The target is formylmethanofuran dehydrogenase subunit D from Candidatus Methanoliparales.

Target sequence: MKREVKLITGRTLDQGRFIEHKHSDGYLNAAAICRINPRLMKDIGIDEGGGVKVITDVADVVVRAVGDDNIGEEMIFVPMGPWANFVLGMDVGMAGMPSFKGVNAKIESTDEKTPKMEELMKRYMI

Starting binder sequence: SERMRRLVNRLMREVAEVIAGFSEATQRNLREFFYMVLEDFRDDPEEDIEEVMRRLMEALRESQ

Modelled complex:
């Protein structure tokens, strides 16, 4: 079941709740997350740590769900970085401007695996 | 910081050598990808930044 949401990205929305250890292989993949309200997770059948396919007009990417009561029920937060940039488009993400307004996206539960950074990198290749 | 700037410049020169064989469009996309990675790891120890970049560049070499 696809649900329409506002996709928010940024560094200032991480009030210390981001995973700070990005320097190992495991931490590289753990940064591919989506902070999402637990009520929204329940409504669309997404479990904690479960796969979330985030779909925009540009692309889609699979990230892992992290429940966060501070996120509104009609939005999700994906940390600024390669996964968010892939679905937002490089010009939009690098400009930084639209990320605080929210981008229209759809989300759905998935059993697909979140790409590791090496796998995501290959999706930047044409 | 100046030390971080020098590290980024050195690593991006290495990236340029690895990606030189790809199309211009792919080179542009990959440079943006690596800049995003470096920005994401800005606060990590330099040896961890170098390890991540080395692994990514190695994965690119293997894909050629």
């Amino acid at each position: 079941m696809k649900r329409e949401v506002k996709l928010i990205t940024g560094r200032t929305l991480d009030q210390g709740r981001f995973i700070e250890h990005k320097h190992s292989d495991g931490y590289l993949n753990a940064a591919a997350i989506c902070r999402i309200n637990p009520r929204l997770m329940k409504d669309i059948g997404i479990d904690e740590g479960g796969g979330v396919k985030v779909i925009t007009d540009v692309a889609d990417v699979v990230v892992r769900a992290v429940g966060d009561d501070n996120i509104g029920e009609e939005m999700i937060f994906v940390p600024m970085g390669p996964w968010a940039n892939f679905v937002l488009g490089m010009d939009v993400g690098m400009a930084g401007m639209p990320s605080f307004k929210g981008v229209n996206a759809k989300i759905e539960s998935t059993d697909e695996k979140t790409p590791k950074m090496e796998e995501l990198m290959k999706r930047y290749m044409i | 910081s100046e030390r971080m700037r020098r590290l980024v410049n050195r690593l991006m020169r290495e990236v340029a050598e690895v990606i030189a064989g790809f199309s211009e469009a792919t080179q542009r996309n990959l440079r943006e990808f690596f800049y995003m990675v470096l920005e994401d790891f800005r606060d990590d120890p330099e040896e961890d930044i170098e390890e991540v970049m080395r692994r990514l560049m190695e994965a690119l070499r293997e894909s050629q």

All structures and changes in binding described here are computational predictions, not laboratory measurements.

## Mutant 1: Phe33→Val

Phe33, in binder helix 2, lies against target Pro82, Met117, Met121 and Tyr124. Replacing it with valine is predicted to destabilize the complex strongly. No reliable binding mode emerges, probably because the short, branched valine cannot fill the hydrophobic space that the ring occupies.

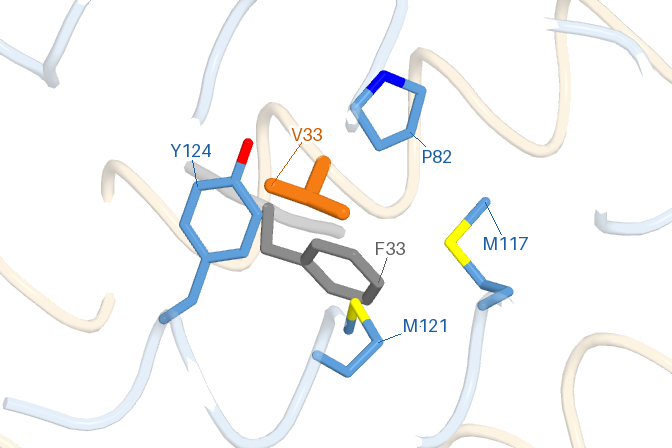
Phe33→Val beside target Pro82, Met117, Met121 and Tyr124, with the old side chain in gray, the new one in orange and target residues in blue. Dashes in these pictures mark polar contacts in a single prediction; the text follows the consensus of the predictions, so the two can differ.

## Mutant 2: Thr26→Glu and Phe33→Met

Binder Phe33 now changes together with Thr26, which touches target Met125 and hydrogen-bonds to the backbone of Ile126. The pair is computed to be highly unfavorable, and the binder's placement becomes uncertain. Flexible methionine may substitute poorly for the ring, or glutamate may forfeit the hydrogen bond; the effects cannot be separated.

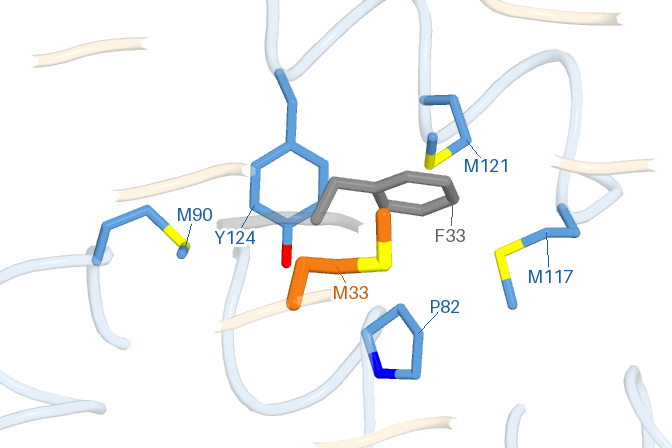
Phe33→Met with target Pro82, Met90, Met117, Met121 and Tyr124.

## Mutant 3: Leu56→Arg and Ala59→Thr

In binder helix 3, Leu56 rests against target Met117, Glu118 and Met121, and Ala59 against Glu118. A large destabilization is predicted for the double mutant, with no dependable structure. Placing a charge among methionines is a plausible cause, although threonine, a poorer helix former than alanine, may contribute.

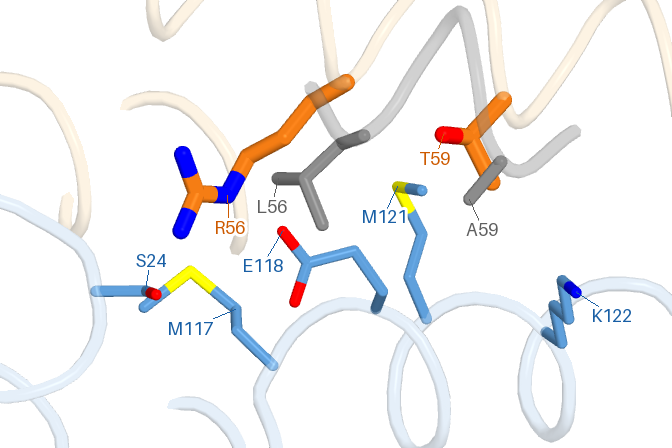
Leu56→Arg and Ala59→Thr near target Met117, Glu118, Met121 and Lys122.

## Mutant 4: Ala59→Trp

Tryptophan replaces the small binder side chain that meets target Glu118. The mutation is computed to be unfavorable. Trp59 reaches target Glu118, Met121 and Lys122, and binder Leu30 gains contact with Met121, but binder Val37 and Leu56 separate from target Met117 and Met121, respectively. The bulky ring seems to make its contacts at the expense of existing packing.

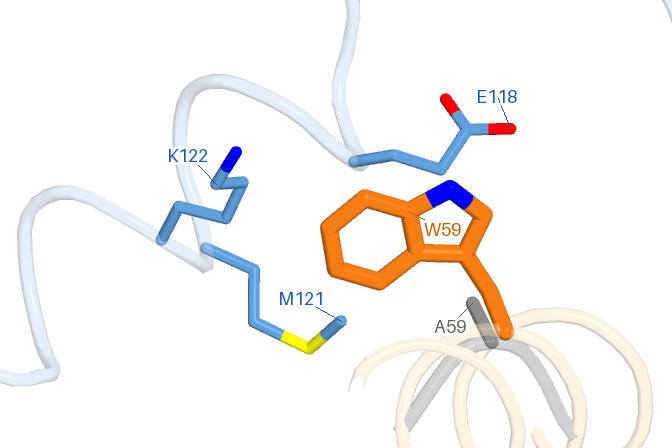
Ala59→Trp with target Glu118, Met121 and Lys122, the old binder superimposed on the new pose.

## Mutant 5: Leu30→Asn

Leu30 of binder helix 2 contacts target Met125. Asparagine here is predicted to destabilize the complex severely, and no clear bound arrangement is found. The two residues are similar in size, so the likely problem is a polar amide facing a nonpolar surface.

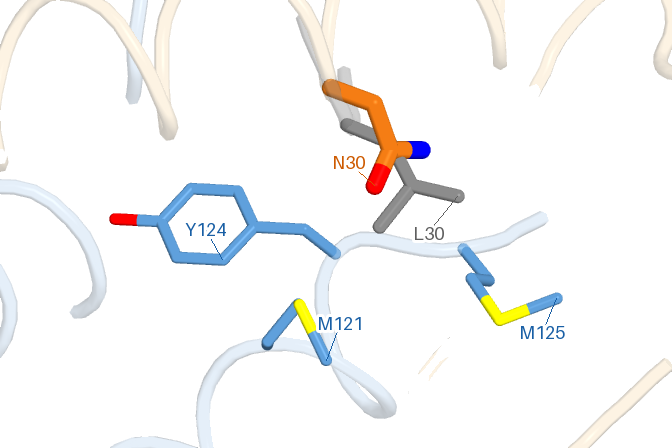
Leu30→Asn beside target Met121, Tyr124 and Met125.

## Mutant 6: Asp44→Glu and Val52→Ile

Asp44, in a binder loop, only grazes target Lys22, while Val52 in helix 3 sits against target Leu28. The combination is computed to be essentially neutral, so the starting sequence remains the best design so far. Glu44 brushes target Ile19 and Lys22, and Ile52 meets target Tyr27, Leu28 and Met117. These conservative mutations appear tolerated together, but the added contacts bring no evident benefit.

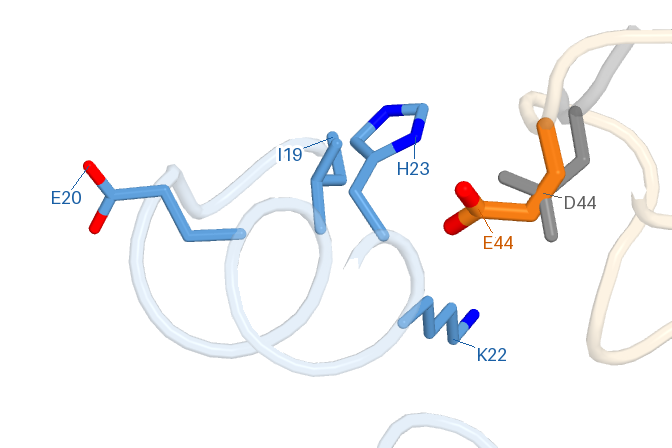
Asp44→Glu near target Ile19, Glu20, Lys22 and His23.

## Mutant 7: Arg55→Leu and Ala59→Trp

Binder Arg55 forms salt bridges with target Asp25 and Glu118, and binder Ala59 also touches Glu118. Mutating both is computed to be very unfavorable, leaving the binding mode unresolved. Because Ala59→Trp alone costs less, the loss of arginine's charge pairing probably adds to the penalty.

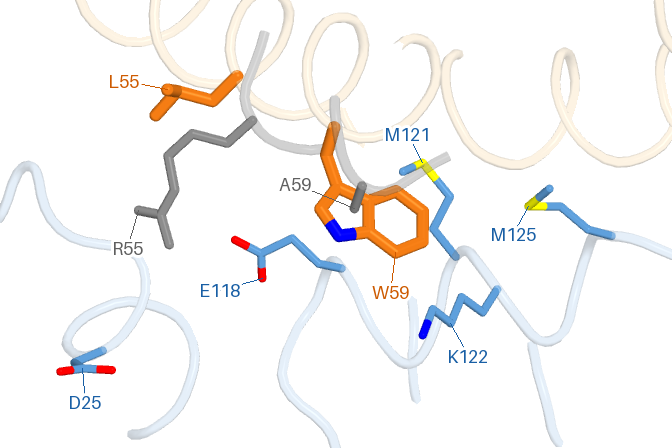
Arg55→Leu and Ala59→Trp with target Asp25, Glu118, Met121, Lys122 and Met125.

## Mutant 8: Phe33→Gln and Ala59→Glu

Polar residues replace binder Phe33, which fills the patch around target Met117 and Met121, and binder Ala59, next to target Glu118. The complex is predicted to be greatly destabilized, and its geometry cannot be trusted. Glutamine presumably gives up hydrophobic packing, while the new glutamate may be repelled by Glu118.

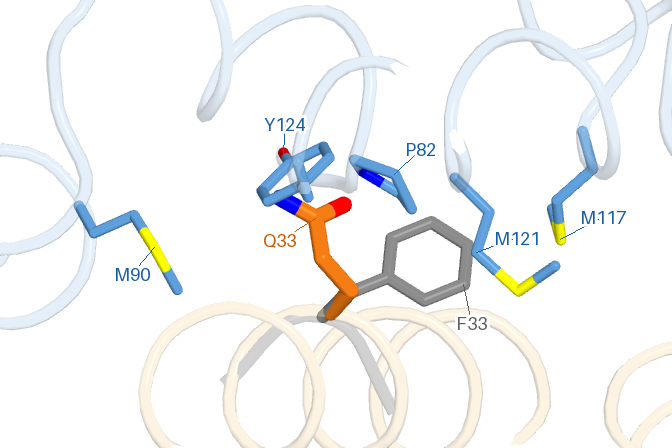
Phe33→Gln, superimposed on the earlier design's pose, with target Pro82, Met117, Met121 and Tyr124.

## Mutant 9: Asn29→Tyr

Asn29 in binder helix 2 leans on target Tyr124 and hydrogen-bonds to its backbone. Tyrosine is computed to be strongly unfavorable. Without a credible bound structure the reason is uncertain, but a rigid ring may crowd the site and disrupt that bond.

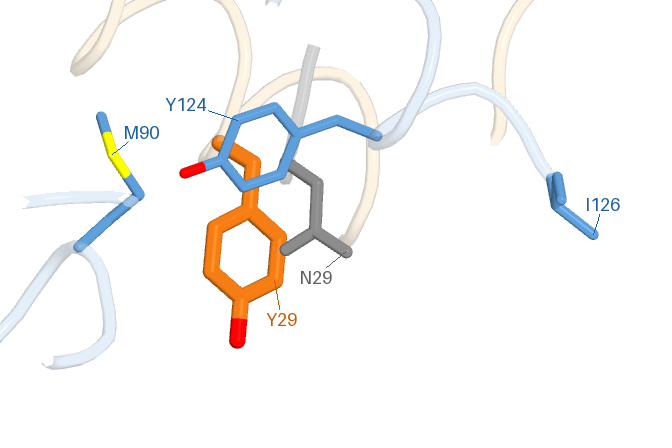
Asn29→Tyr beside target Met90, Tyr124 and Ile126.

## Mutant 10: Leu30→Trp and Glu39→Thr

In binder helix 2, Leu30 lies against target Met125, whereas Glu39 makes only marginal contact with target Arg11. These mutations are predicted to destabilize the complex sharply, and the binder cannot be placed reliably. Tryptophan may be too large for the leucine site, though a cost from Thr39 is not excluded.

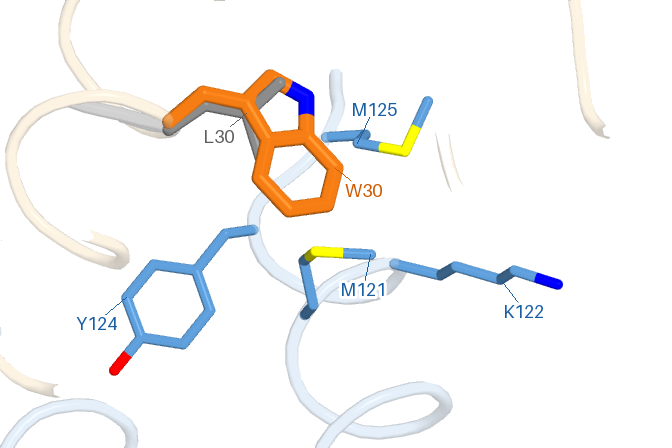
Leu30→Trp, overlaid on the earlier design's pose, with target Met121, Lys122, Tyr124 and Met125.

## Mutant 11: Leu56→Tyr

Binder Leu56, which contacts target Met117, Glu118 and Met121, is mutated on its own. The computed effect is highly unfavorable, with no well-defined complex. A longer, flat side chain with a polar tip probably fits poorly in a space that suits leucine.

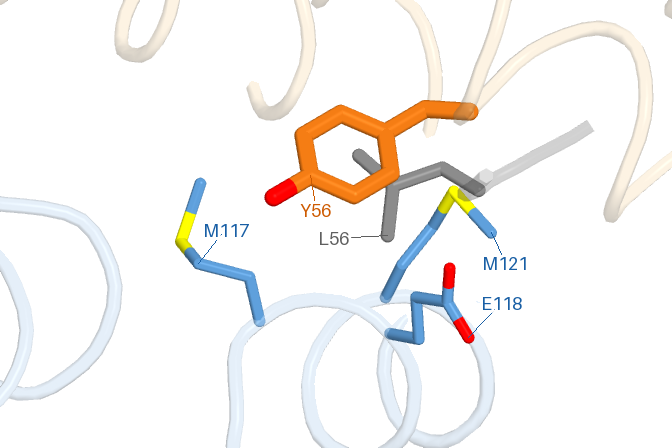
Leu56→Tyr with target Met117, Glu118 and Met121.

## Mutant 12: Glu32→Met

Glu32 in binder helix 2 holds a charged side chain against target Met90. Methionine is predicted to stabilize the complex, and this mutant becomes the best design so far. Met32 contacts target Ala95; elsewhere, binder Asp40 gains a hydrogen bond to target Tyr27, and binder Arg55 loses its salt bridge to target Glu118. An uncharged side chain likely suits this stretch of the target, which is rich in methionine and glycine.

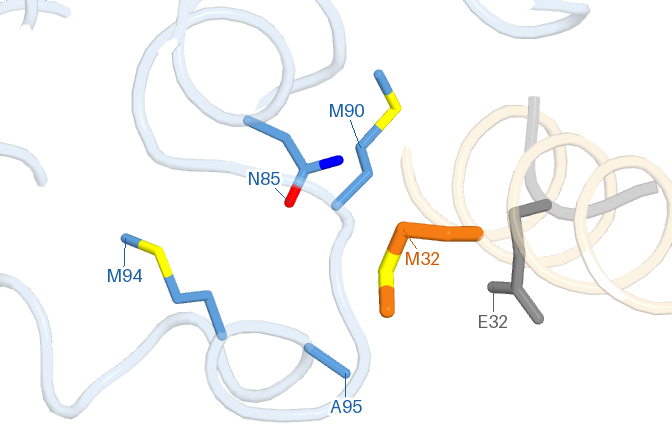
Glu32→Met near target Asn85, Met90, Met94 and Ala95.

## Mutant 13: Arg55→Leu and Leu56→Trp

With Met32 carried forward, binder Arg55 only skims target Ser24 and Glu118, while Leu56 still engages target Met117, Glu118 and Met121. Relative to the best design so far, the double mutant is computed to be very unfavorable. Leu55 has no persistent partner and Trp56 retains only Met117, although binder Val52 gains contact with target Ile19. Poor accommodation of tryptophan would agree with the Leu56→Tyr result, but Leu55 may share responsibility.

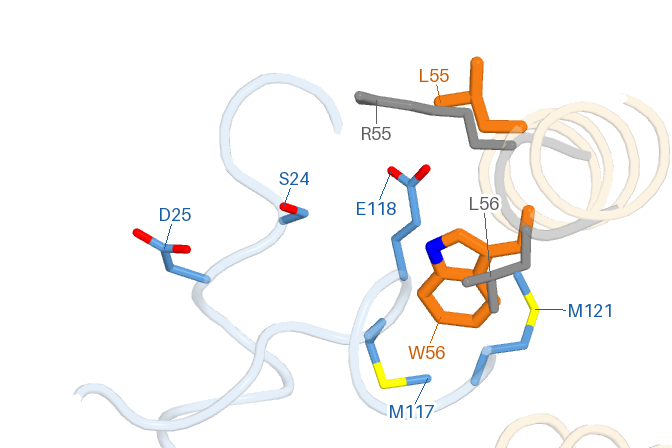
Arg55→Leu and Leu56→Trp with target Ser24, Asp25, Met117, Glu118 and Met121.

## Mutant 14: Thr26→Arg

In the best design so far, binder Thr26 touches target Met125 without its earlier hydrogen bond to Ile126. Arginine is predicted to destabilize the complex greatly. Arg26 keeps the Met125 contact and hydrogen-bonds to that residue's backbone, but binder Met36 parts from target Pro82. The long side chain may shift helix 2, though the contacts do not readily explain so large a penalty.

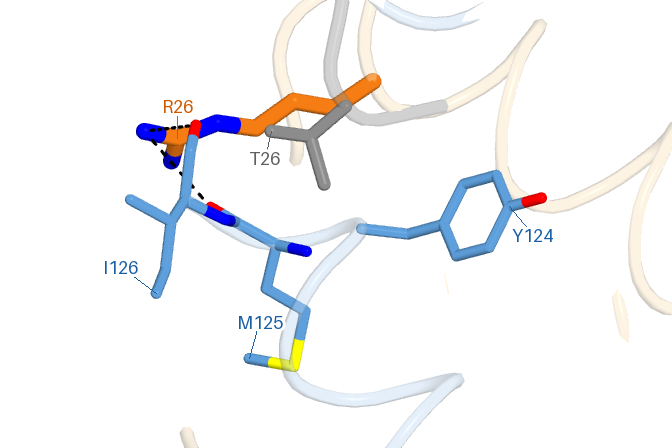
Thr26→Arg beside target Tyr124, Met125 and Ile126.

## Mutant 15: Thr26→Asn and Phe41→Met

At opposite ends of binder helix 2, Thr26 meets target Met125 and Phe41 now meets target Tyr27. Together the mutations are computed to be favorable, and both join Met32 in the best design so far. Asn26 keeps Met125 and restores the hydrogen bond to the target's Ile126 backbone, while Met41 stays on Tyr27. Binder Asp48 gains contact with target Lys22, and binder Asn29 loses its packing against target Tyr124. The restored bond may explain the gain, but neither mutation is tested alone.

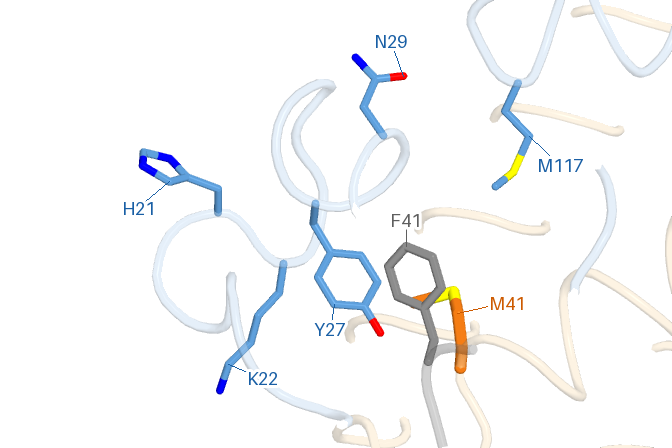
Phe41→Met near target His21, Lys22, Tyr27 and Met117.

## Mutant 16: Asn29→Arg

Binder Asn29 now touches target Met90 and still hydrogen-bonds to the backbone of Tyr124. Arginine is predicted to stabilize the complex and is retained. Arg29 preserves the bond and extends along target Met90, Tyr124 and Ile126. Binder Asp40 and Asp44 gain salt bridges to target Arg17, and Asp40 also meets target Pro82, while binder Val37 and Asp48 lose target Met117 and Lys22, respectively. Unlike tyrosine, arginine may be flexible enough to add packing while still donating the hydrogen bond.

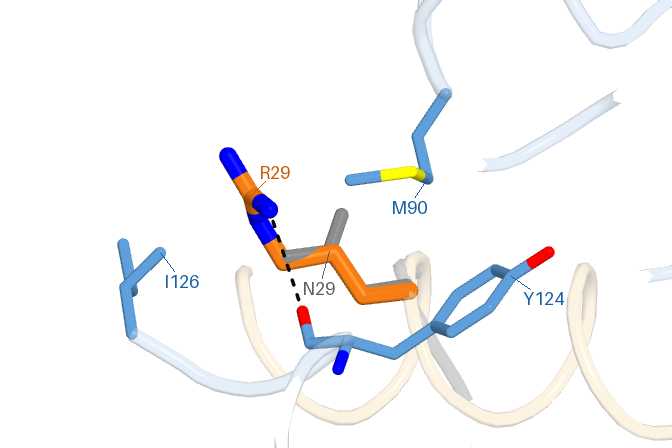
Asn29→Arg with target Met90, Tyr124 and Ile126.

## Final design and target preferences

The best design overall carries Thr26→Asn, Asn29→Arg, Glu32→Met and Phe41→Met. It is predicted to form a far more stable complex than the starting binder, with a confidently modelled interface.

Final binder sequence: SERMRRLVNRLMREVAEVIAGFSEANQRRLRMFFYMVLEDMRDDPEEDIEEVMRRLMEALRESQ

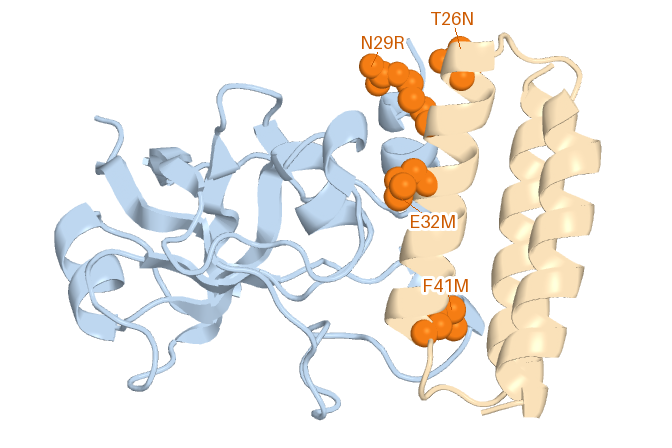
The final complex, with the target in pale blue, the binder in pale orange and side chains that differ from the start as orange spheres.

The predictions favor a closely fitted hydrophobic face against target Met117, Met121, Tyr124 and Met125. Binder Phe33, Leu30 and Leu56 appear to carry it, supported by Phe22, Phe34 and Leu60, which are not varied. Position 33 does best with its aromatic ring, positions 30 and 56 with leucine, and position 59 with a small alanine.

Around this core, the predictions favor hydrogen-bond donors that reach the target's C-terminal backbone: a flexible arginine at binder position 29 and a short asparagine at 26, the latter assessed only alongside Met41. Methionine is preferred to glutamate at binder position 32. In the final model, binder Val37, Met41 and Val52 also gather around target Tyr27, and binder Asp40 and Asp44 pair with target Arg17, suggesting that nonpolar and acidic residues, respectively, suit these sites.

The predictions disfavor smaller or polar replacements in the binder's hydrophobic face, large aromatic residues at positions 29, 56 and 59 and possibly 30, and long charged residues at 26. Added contacts alone do not ensure better predicted binding, particularly when existing packing is lost.